Point mutations in a minibinder against a bacterial HD/PDEase domain-containing protein

The target is an HD/PDEase domain-containing protein from bacteria.
Target sequence: MTNATFTSMDVSTKEEWLNIGAETAKNQPRVAEGILNMLRGMDAIVDGFVTDQLTHALQTATLAERAGADDEVVVAALCHDIGKAISVPNHPAIAAAILKPYVRPEVHFMIEAHQDFQGKHYYGHFGMNPDARKKHEGHPAYDLAAKFADEWDQKAFDPNYDTLPLEHFEDRVRAVFAKAKFVAAD
Starting binder sequence: SSKEDAEALLDFTLWNLTGYGYSKRETIKALEDFVEWVKNDLEDEDFAEAIVEVFEDFLEELRR

Predicted complex (target, then binder):
Amino acid sequence: MTNATFTSMDVSTKEEWLNIGAETAKNQPRVAEGILNMLRGMDAIVDGFVTDQLTHALQTATLAERAGADDEVVVAALCHDIGKAISVPNHPAIAAAILKPYVRPEVHFMIEAHQDFQGKHYYGHFGMNPDARKKHEGHPAYDLAAKFADEWDQKAFDPNYDTLPLEHFEDRVRAVFAKAKFVAAD
Amino acid sequence: SSKEDAEALLDFTLWNLTGYGYSKRETIKALEDFVEWVKNDLEDEDFAEAIVEVFEDFLEELRR
């Protein structure tokens, strides 16, 4: 089938939309390349930290990998601050939305809530509640989110750490973003 | 190829049904209705054959 010829959707045909759907899905491999390009651009973001945001992302992913985390957790760790390149005030929600189709619900929660969990380590400096994470008690992924924040994310600011390069993670990024999951709910 | 096009269309369909909140049962019904339409109405015979093959294989897996 060829590309559609309509100039407004209300005169489109079903067969045109079947081809549009197929062509849209064939674009999926470009998602991973777009993610990798955004990550590369994070080396320009420092925000007063000792390391740039790309180094922080790589170090968080390296710590997770060396702790034995699976590929979904490692790729999520790598991507967790990617939203800072798009919209700083809601960057956890942006990273979570990007990952949601591609990772299991526990990993999505780990990223979505990560600011509440990391707040244990610095919210007190702003007069905020360092126990913000406690509102999530009982969540099945609570311990994963706590481990991410406490053991990997907050520790990922060491310029002398043996941080693995982006090239190390590229194929896993491609694998995770290669195919969206779908829900076969009971 | 027509098979590659049908596989891509299955992914696109599943993304939309999932985003709309379809249950497993609703997904099965929607795919069955679509396959029936393809068998009876889609003029592109090579694409129709590929869609039926790919979608029916997936339906068999989903029904387990």
Both the structures and the binding outcomes here come from computation, not from the bench, so every effect on binding should be read as a prediction.

The first mutant changes one residue in the binder's helix 1, L9Y. Once the L9Y variant is adopted, the binder is predicted to bind the target more tightly, and the mutation is carried forward. The original L9 rests against L18 and G21 of the target, and Y9 stays on the same two residues. Elsewhere, the binder's W15 now reaches the target's T24, and its F47 reaches the target's L18. A plausible reason is that the aromatic ring covers more of this largely apolar patch than leucine does.

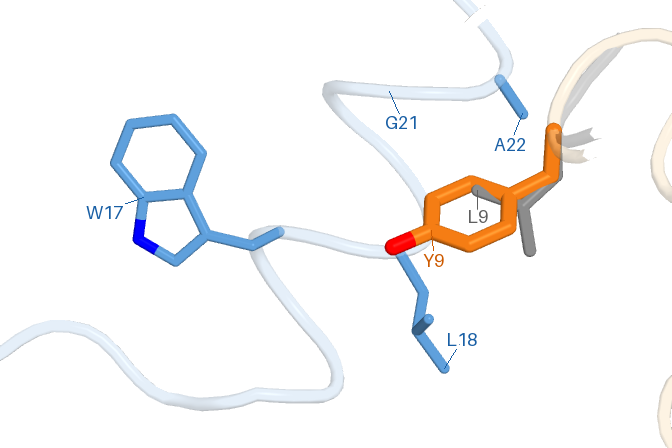
Close-up of L9Y, with the old side chain in gray, the new one in orange and the target's W17, L18, G21 and A22 in blue. Dashes in these pictures mark polar contacts in a single prediction; only those that persist from model to model count as bonds in the text.

The next mutant pairs K24V with W37E, both in helix 2 of the binder. The modelled interface of K24V/W37E is likely much worse than that of the running best, which stays as it was. K24 only grazes the target's A184 and A185, whereas V24 settles against A184. W37 lies across the target's K14 and L18; E37 keeps K14, now through a salt bridge, but gives up L18. The new charge pair probably doesn't repay the loss of a large aromatic surface, though the two mutations were not separated.

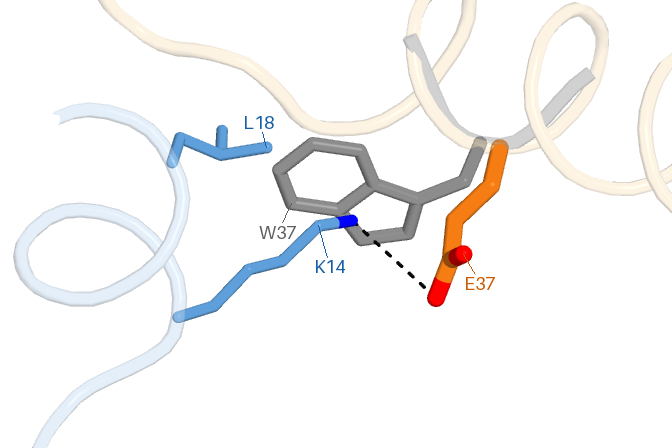
Close-up of W37E beside the target's K14 and L18.

D5K/D11K reverses two charges on helix 1. The complex between the target and the D5K/D11K variant is predicted to bind much less tightly than the running best, so neither mutation is kept. Before the change, D5 forms a salt bridge with the target's K26 and touches M1, although it also sits near the like-charged E23. D11 forms a salt bridge with the target's K179. With lysines in place, the model no longer settles on a reliable arrangement, so there are no new contacts to interpret. The likely cause is repulsion, since each lysine would face a lysine of the target.

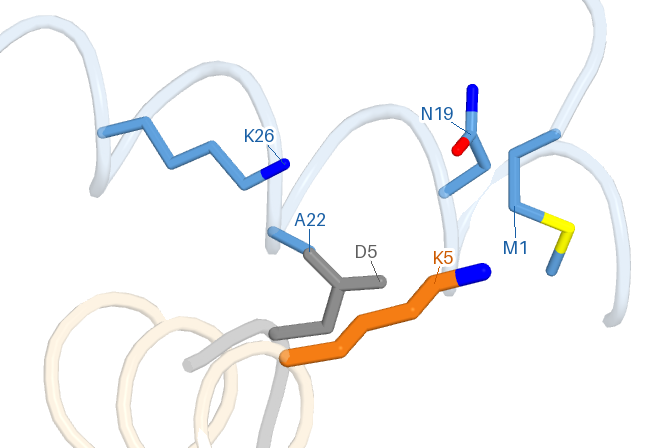
Close-up of D5K with the target's M1, N19, A22 and K26.

T18F/T27L replaces two threonines, one in helix 1 and one in helix 2. T18F/T27L makes binding much weaker by prediction, and the running best is unchanged. The side chain of T18 hydrogen-bonds to the backbone of the target's V183 and also packs against that residue. F18 keeps the packing but not the hydrogen bond. T27 sits against the target's F182, and L27 hardly reaches it. Losing a polar contact that phenylalanine cannot make may be part of the cost, but the pair doesn't show which mutation matters more.

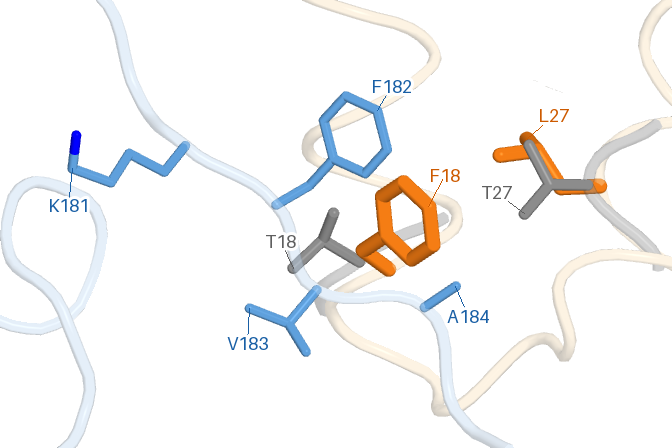
Close-up of T18F and T27L with the target's K181, F182, V183 and A184.

F34Y/W37Y puts tyrosine at two aromatic positions of helix 2. Once the F34Y/W37Y variant is adopted, the binder is expected to bind the target much more loosely, and both mutations are dropped. In the running best, F34 packs on the target's L18, and W37 covers both K14 and L18. After the change, the model gives no dependable placement for either tyrosine. One inference is that the added hydroxyls are poorly suited to the greasy surface around L18. Because the two changes were made together, their shares can't be told apart.

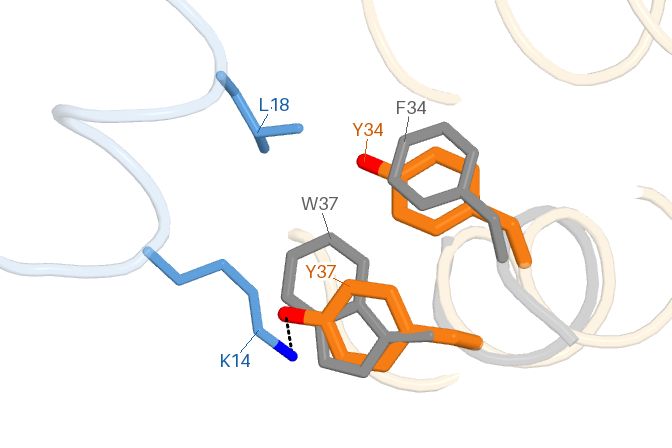
Close-up of W37Y and F34Y with the target's K14 and L18.

F12W enlarges an aromatic residue in the middle of helix 1. The modelled interface of F12W is likely about equal to that of the running best, and the mutation is not adopted. F12 packs on the target's G21 and T24. W12 keeps both and adds W17 of the target, while the binder's W15 lets go of T24. The bigger ring's extra contact may simply be offset by the one lost next door.

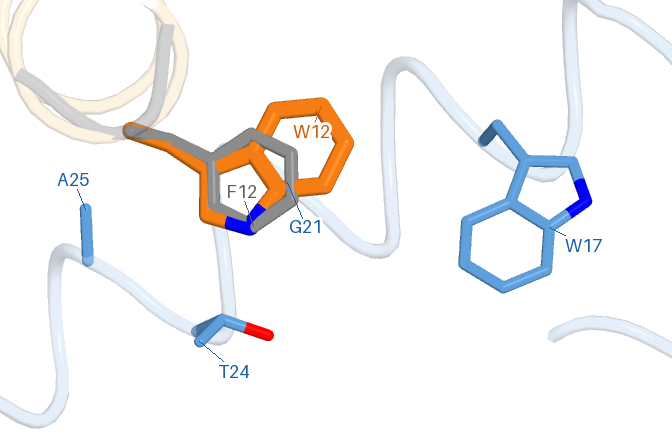
Close-up of F12W with the target's W17, G21, T24 and A25.

S2N/L17F changes two helix 1 positions that have no steady contact with the target, either before or after. The complex between the target and the S2N/L17F variant is predicted to bind more tightly than the running best, and both mutations are carried forward. The contacts shift elsewhere: the binder's W37 gains the target's E15 but loses L18, F34 also loses L18, and I51 picks L18 up. This is an exchange rather than a clear gain, so the contacts don't explain the improvement, nor do they say which mutation is responsible.

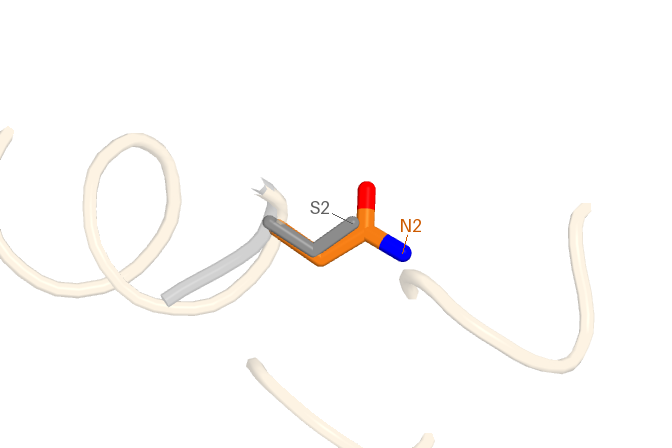
Close-up of S2N, where no target residue is close enough to be drawn.

D5G/T18I alters two helix 1 residues that touch the target through polar groups. D5G/T18I makes binding much weaker by prediction, and the running best stands. D5 has its salt bridge to the target's K26 and its contact with M1; T18 has its side-chain hydrogen bond to the backbone of V183. Neither G5 nor I18 is placed reliably in the new model. Glycine has no charge to offer K26, and isoleucine cannot form the hydrogen bond, which together would fit the result without dividing the blame.

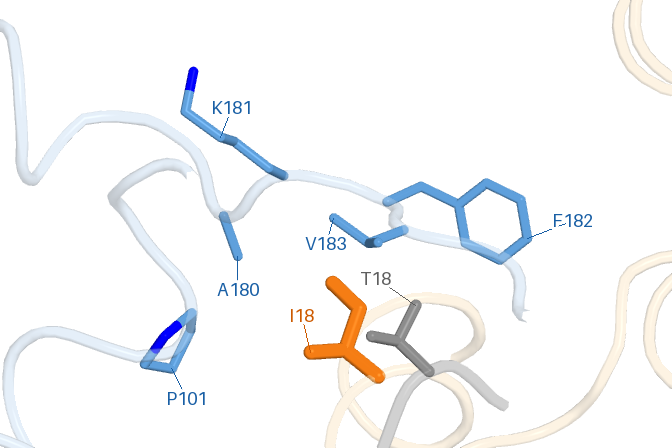
Close-up of T18I with the target's P101, A180, K181, F182 and V183.

E43Y sits in the loop between helices 2 and 3 of the binder. Once the E43Y variant is adopted, the binder is predicted to bind the target about as before, and the mutation is not kept. E43 only brushes the target's E15, and Y43 does the same. Removing a negative charge near another one might have been expected to help, but the contact is probably too slight to matter.

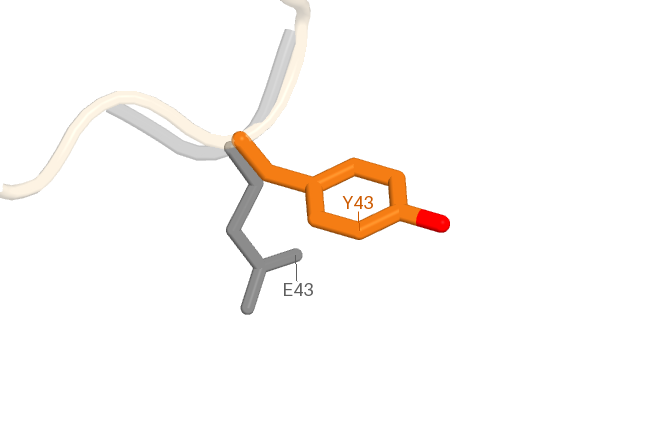
Close-up of E43Y, where no target residue is close enough to be drawn.

F58Y adds a single hydroxyl to a phenylalanine in helix 3. The modelled interface of F58Y is likely worse than that of the running best, so F58 remains. F58 packs on the target's F182, and Y58 scarcely meets it. The most economical inference is that a polar group is unwelcome where two aromatic side chains come together.

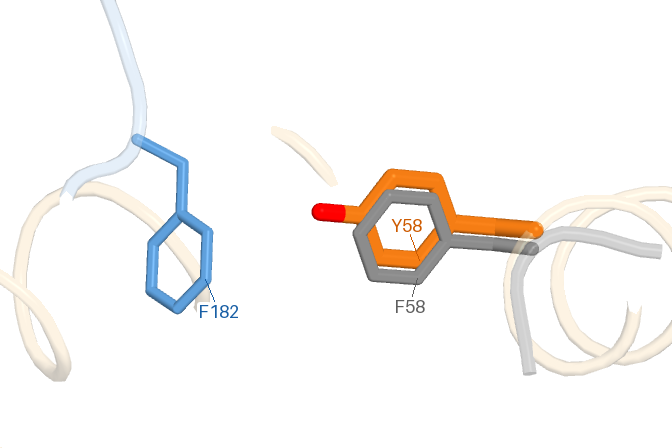
Close-up of F58Y beside the target's F182.

Y9W returns to position 9 of helix 1 and swaps tyrosine for the larger tryptophan. The complex between the target and the Y9W variant is predicted to bind much less tightly than the running best, and Y9 is retained. Y9 packs on the target's L18, G21 and A22. W9 keeps L18 and A22 and gains a side-chain hydrogen bond to the backbone of L18, but it loses G21. Further off, W15 loses the target's Q28 and W37 loses E15, while D5 moves away from the like-charged E23. Tryptophan may be too bulky for this spot, its new hydrogen bond notwithstanding.

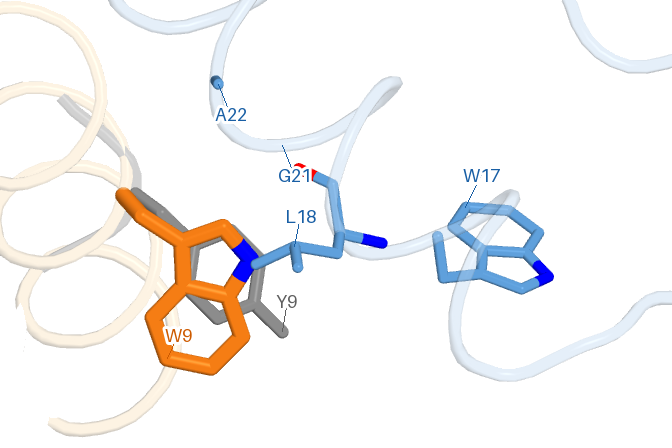
Close-up of Y9W with the target's W17, L18, G21 and A22.

F12L/E43R combines a smaller side chain in helix 1 with a reversed charge in the loop. F12L/E43R makes binding much weaker by prediction, and neither mutation is adopted. L12 still packs on the target's G21 and T24, as F12 does, and R43 forms a salt bridge with the target's E15. D5 also packs on K26. Against that, the binder's A8 comes away from A22 and K26, and W15 from T24. Leucine's lack of an aromatic ring may leave this part of helix 1 less well anchored, but the pairing leaves that open.

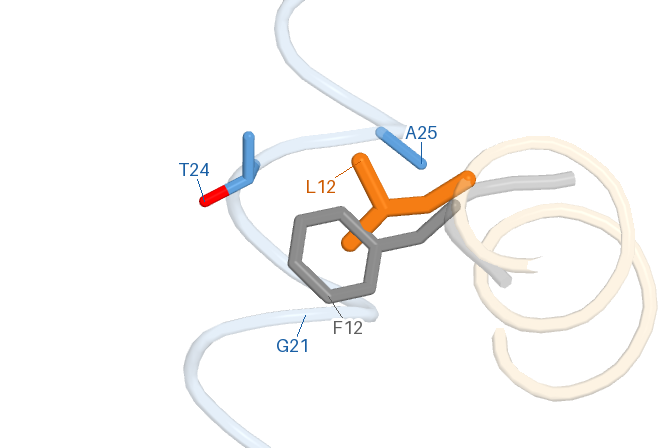
Close-up of F12L with the target's G21, T24 and A25.

F12W/F47L brings tryptophan back at position 12 and trims a phenylalanine in helix 3. Once the F12W/F47L variant is adopted, the binder is predicted to bind the target more tightly, and both mutations are carried forward. W12 again adds the target's W17 to G21 and T24, and W15 again loses T24. F47 touches M1 and L18 of the target, while L47 keeps only M1. F12W alone made no difference in an earlier background, so the gain may come from F47L or from the combination. The contacts don't settle which.

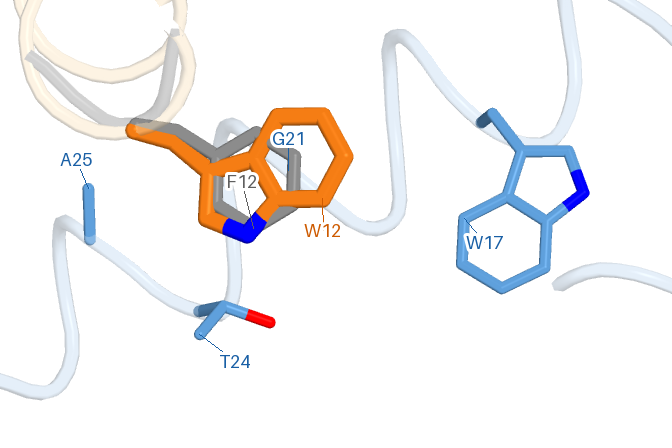
Close-up of F12W with the target's W17, G21, T24 and A25.

D41E lengthens an acidic side chain at the end of helix 2. The modelled interface of D41E is likely equal to that of the running best, and D41 stays. Neither residue has a steady contact with the target. The charge is also unchanged, so a flat result is unsurprising.

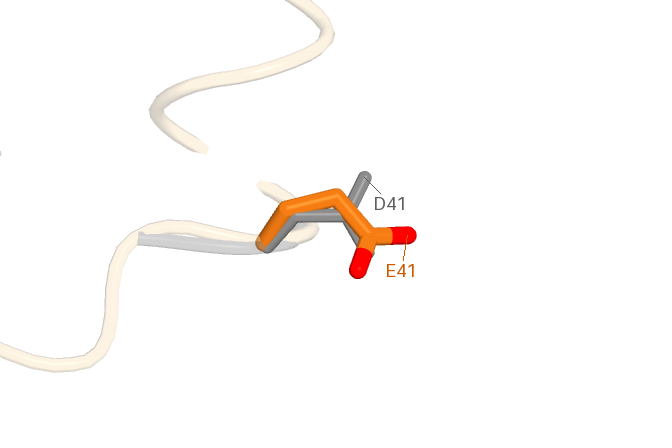
Close-up of D41E, where no target residue is close enough to be drawn.

S23N/L47Y changes a loop residue and the recently altered position in helix 3. The complex between the target and the S23N/L47Y variant is predicted to bind less tightly than the running best, so both mutations are set aside. S23 brushes the target's A184 and A185, and N23 brushes D186 as well. Y47 holds M1 and regains L18. What disappears is a backbone-to-backbone hydrogen bond between the binder's Y22 and the target's A185. That loss, right beside the mutated loop residue, may outweigh the added packing.

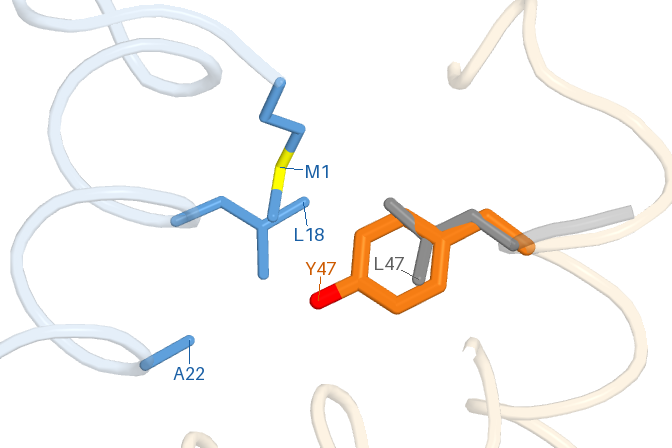
Close-up of L47Y with the target's M1, L18 and A22.

T27V/E43K pairs a helix 2 mutation with one in the loop. T27V/E43K makes binding no different by prediction, and the running best is kept. V27 packs on the target's F182 just as T27 does, K43 only skims E15, and the binder's L62 loses its contact with F182. Valine is close to threonine in size, which may be why this position takes it quietly.

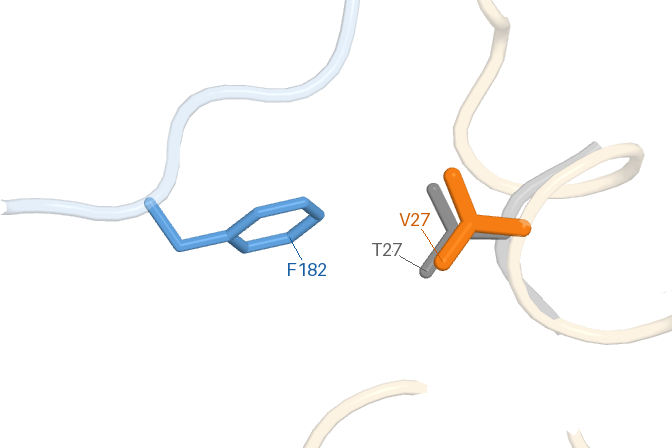
Close-up of T27V beside the target's F182.

A8V/Y9W changes two neighbors on helix 1. Once the A8V/Y9W variant is adopted, the binder is expected to bind the target much more loosely, and neither mutation is kept. A8 fits against the target's A22 and K26, and Y9 against L18, G21 and A22. The model places neither V8 nor W9 with any certainty. Y9W was already costly by itself, and added bulk at both positions probably crowds the helix, but the separate effect of A8V is unknown.

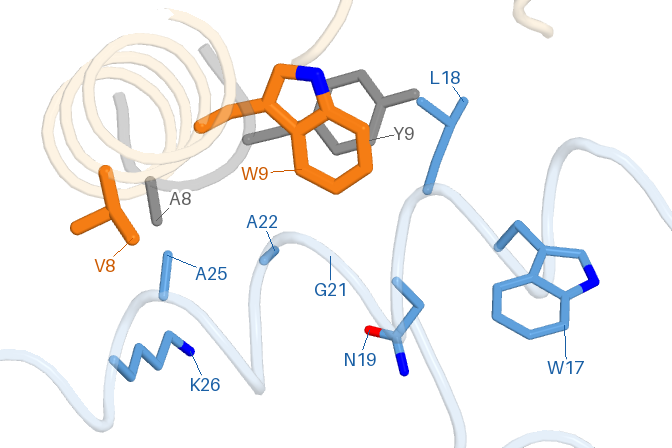
Close-up of Y9W and A8V with the target's W17, L18, N19, G21, A22, A25 and K26.

The overall best is therefore the F12W/F47L mutant, which also carries L9Y, S2N and L17F. It is predicted to bind far better than the starting design.
Final binder sequence: SNKEDAEAYLDWTLWNFTGYGYSKRETIKALEDFVEWVKNDLEDEDLAEAIVEVFEDFLEELRR

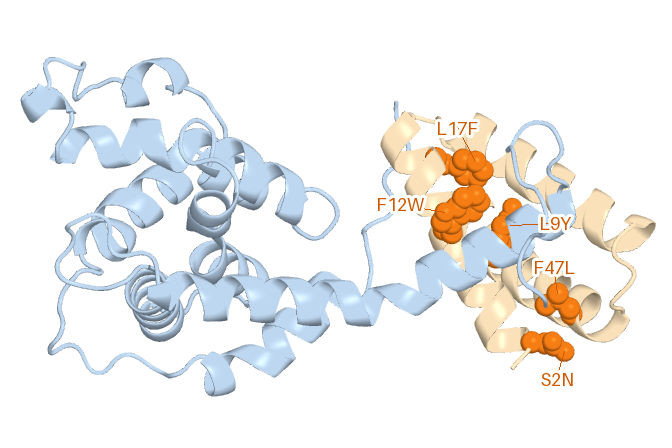
The whole final complex, with the target in pale blue, the binder in pale orange and the side chains that differ from the start shown as orange spheres.

What this target wants, according to the predictions, is a mostly apolar binder face with a few well-placed polar contacts. Helix 1 carries much of it. Position 9 favors tyrosine over leucine, and tryptophan there is strongly disfavored. Position 12 accepts phenylalanine or tryptophan against G21 and T24; leucine appeared only in a poor pair. Position 8 is best left as a small alanine, though valine was never tested alone.

The target's lysines call for acid. D5 faces K26 and D11 faces K179, and the mutants that removed these charges all did much worse, though always as pairs. T18 is worth keeping for its hydrogen bond to the backbone of V183, with the same caution about pairs. Around L18 and K14, the predictions favor F34 and W37 over the tyrosines or glutamate tried, while F182 favors phenylalanine at position 58 over tyrosine. Position 27 seems to tolerate valine. Leucine at position 47 belongs to the best design, and tyrosine there came only in a weaker pair.

Position 43 matters little as tyrosine, or as lysine beside T27V, and a salt bridge from R43 to E15 did not rescue its pair. The broader advice is to avoid trading apolar surface for a new charge contact, to avoid extra bulk at position 9, and to remember that residues away from the interface, such as those at positions 2 and 17, can still shift the prediction for reasons the contacts don't reveal.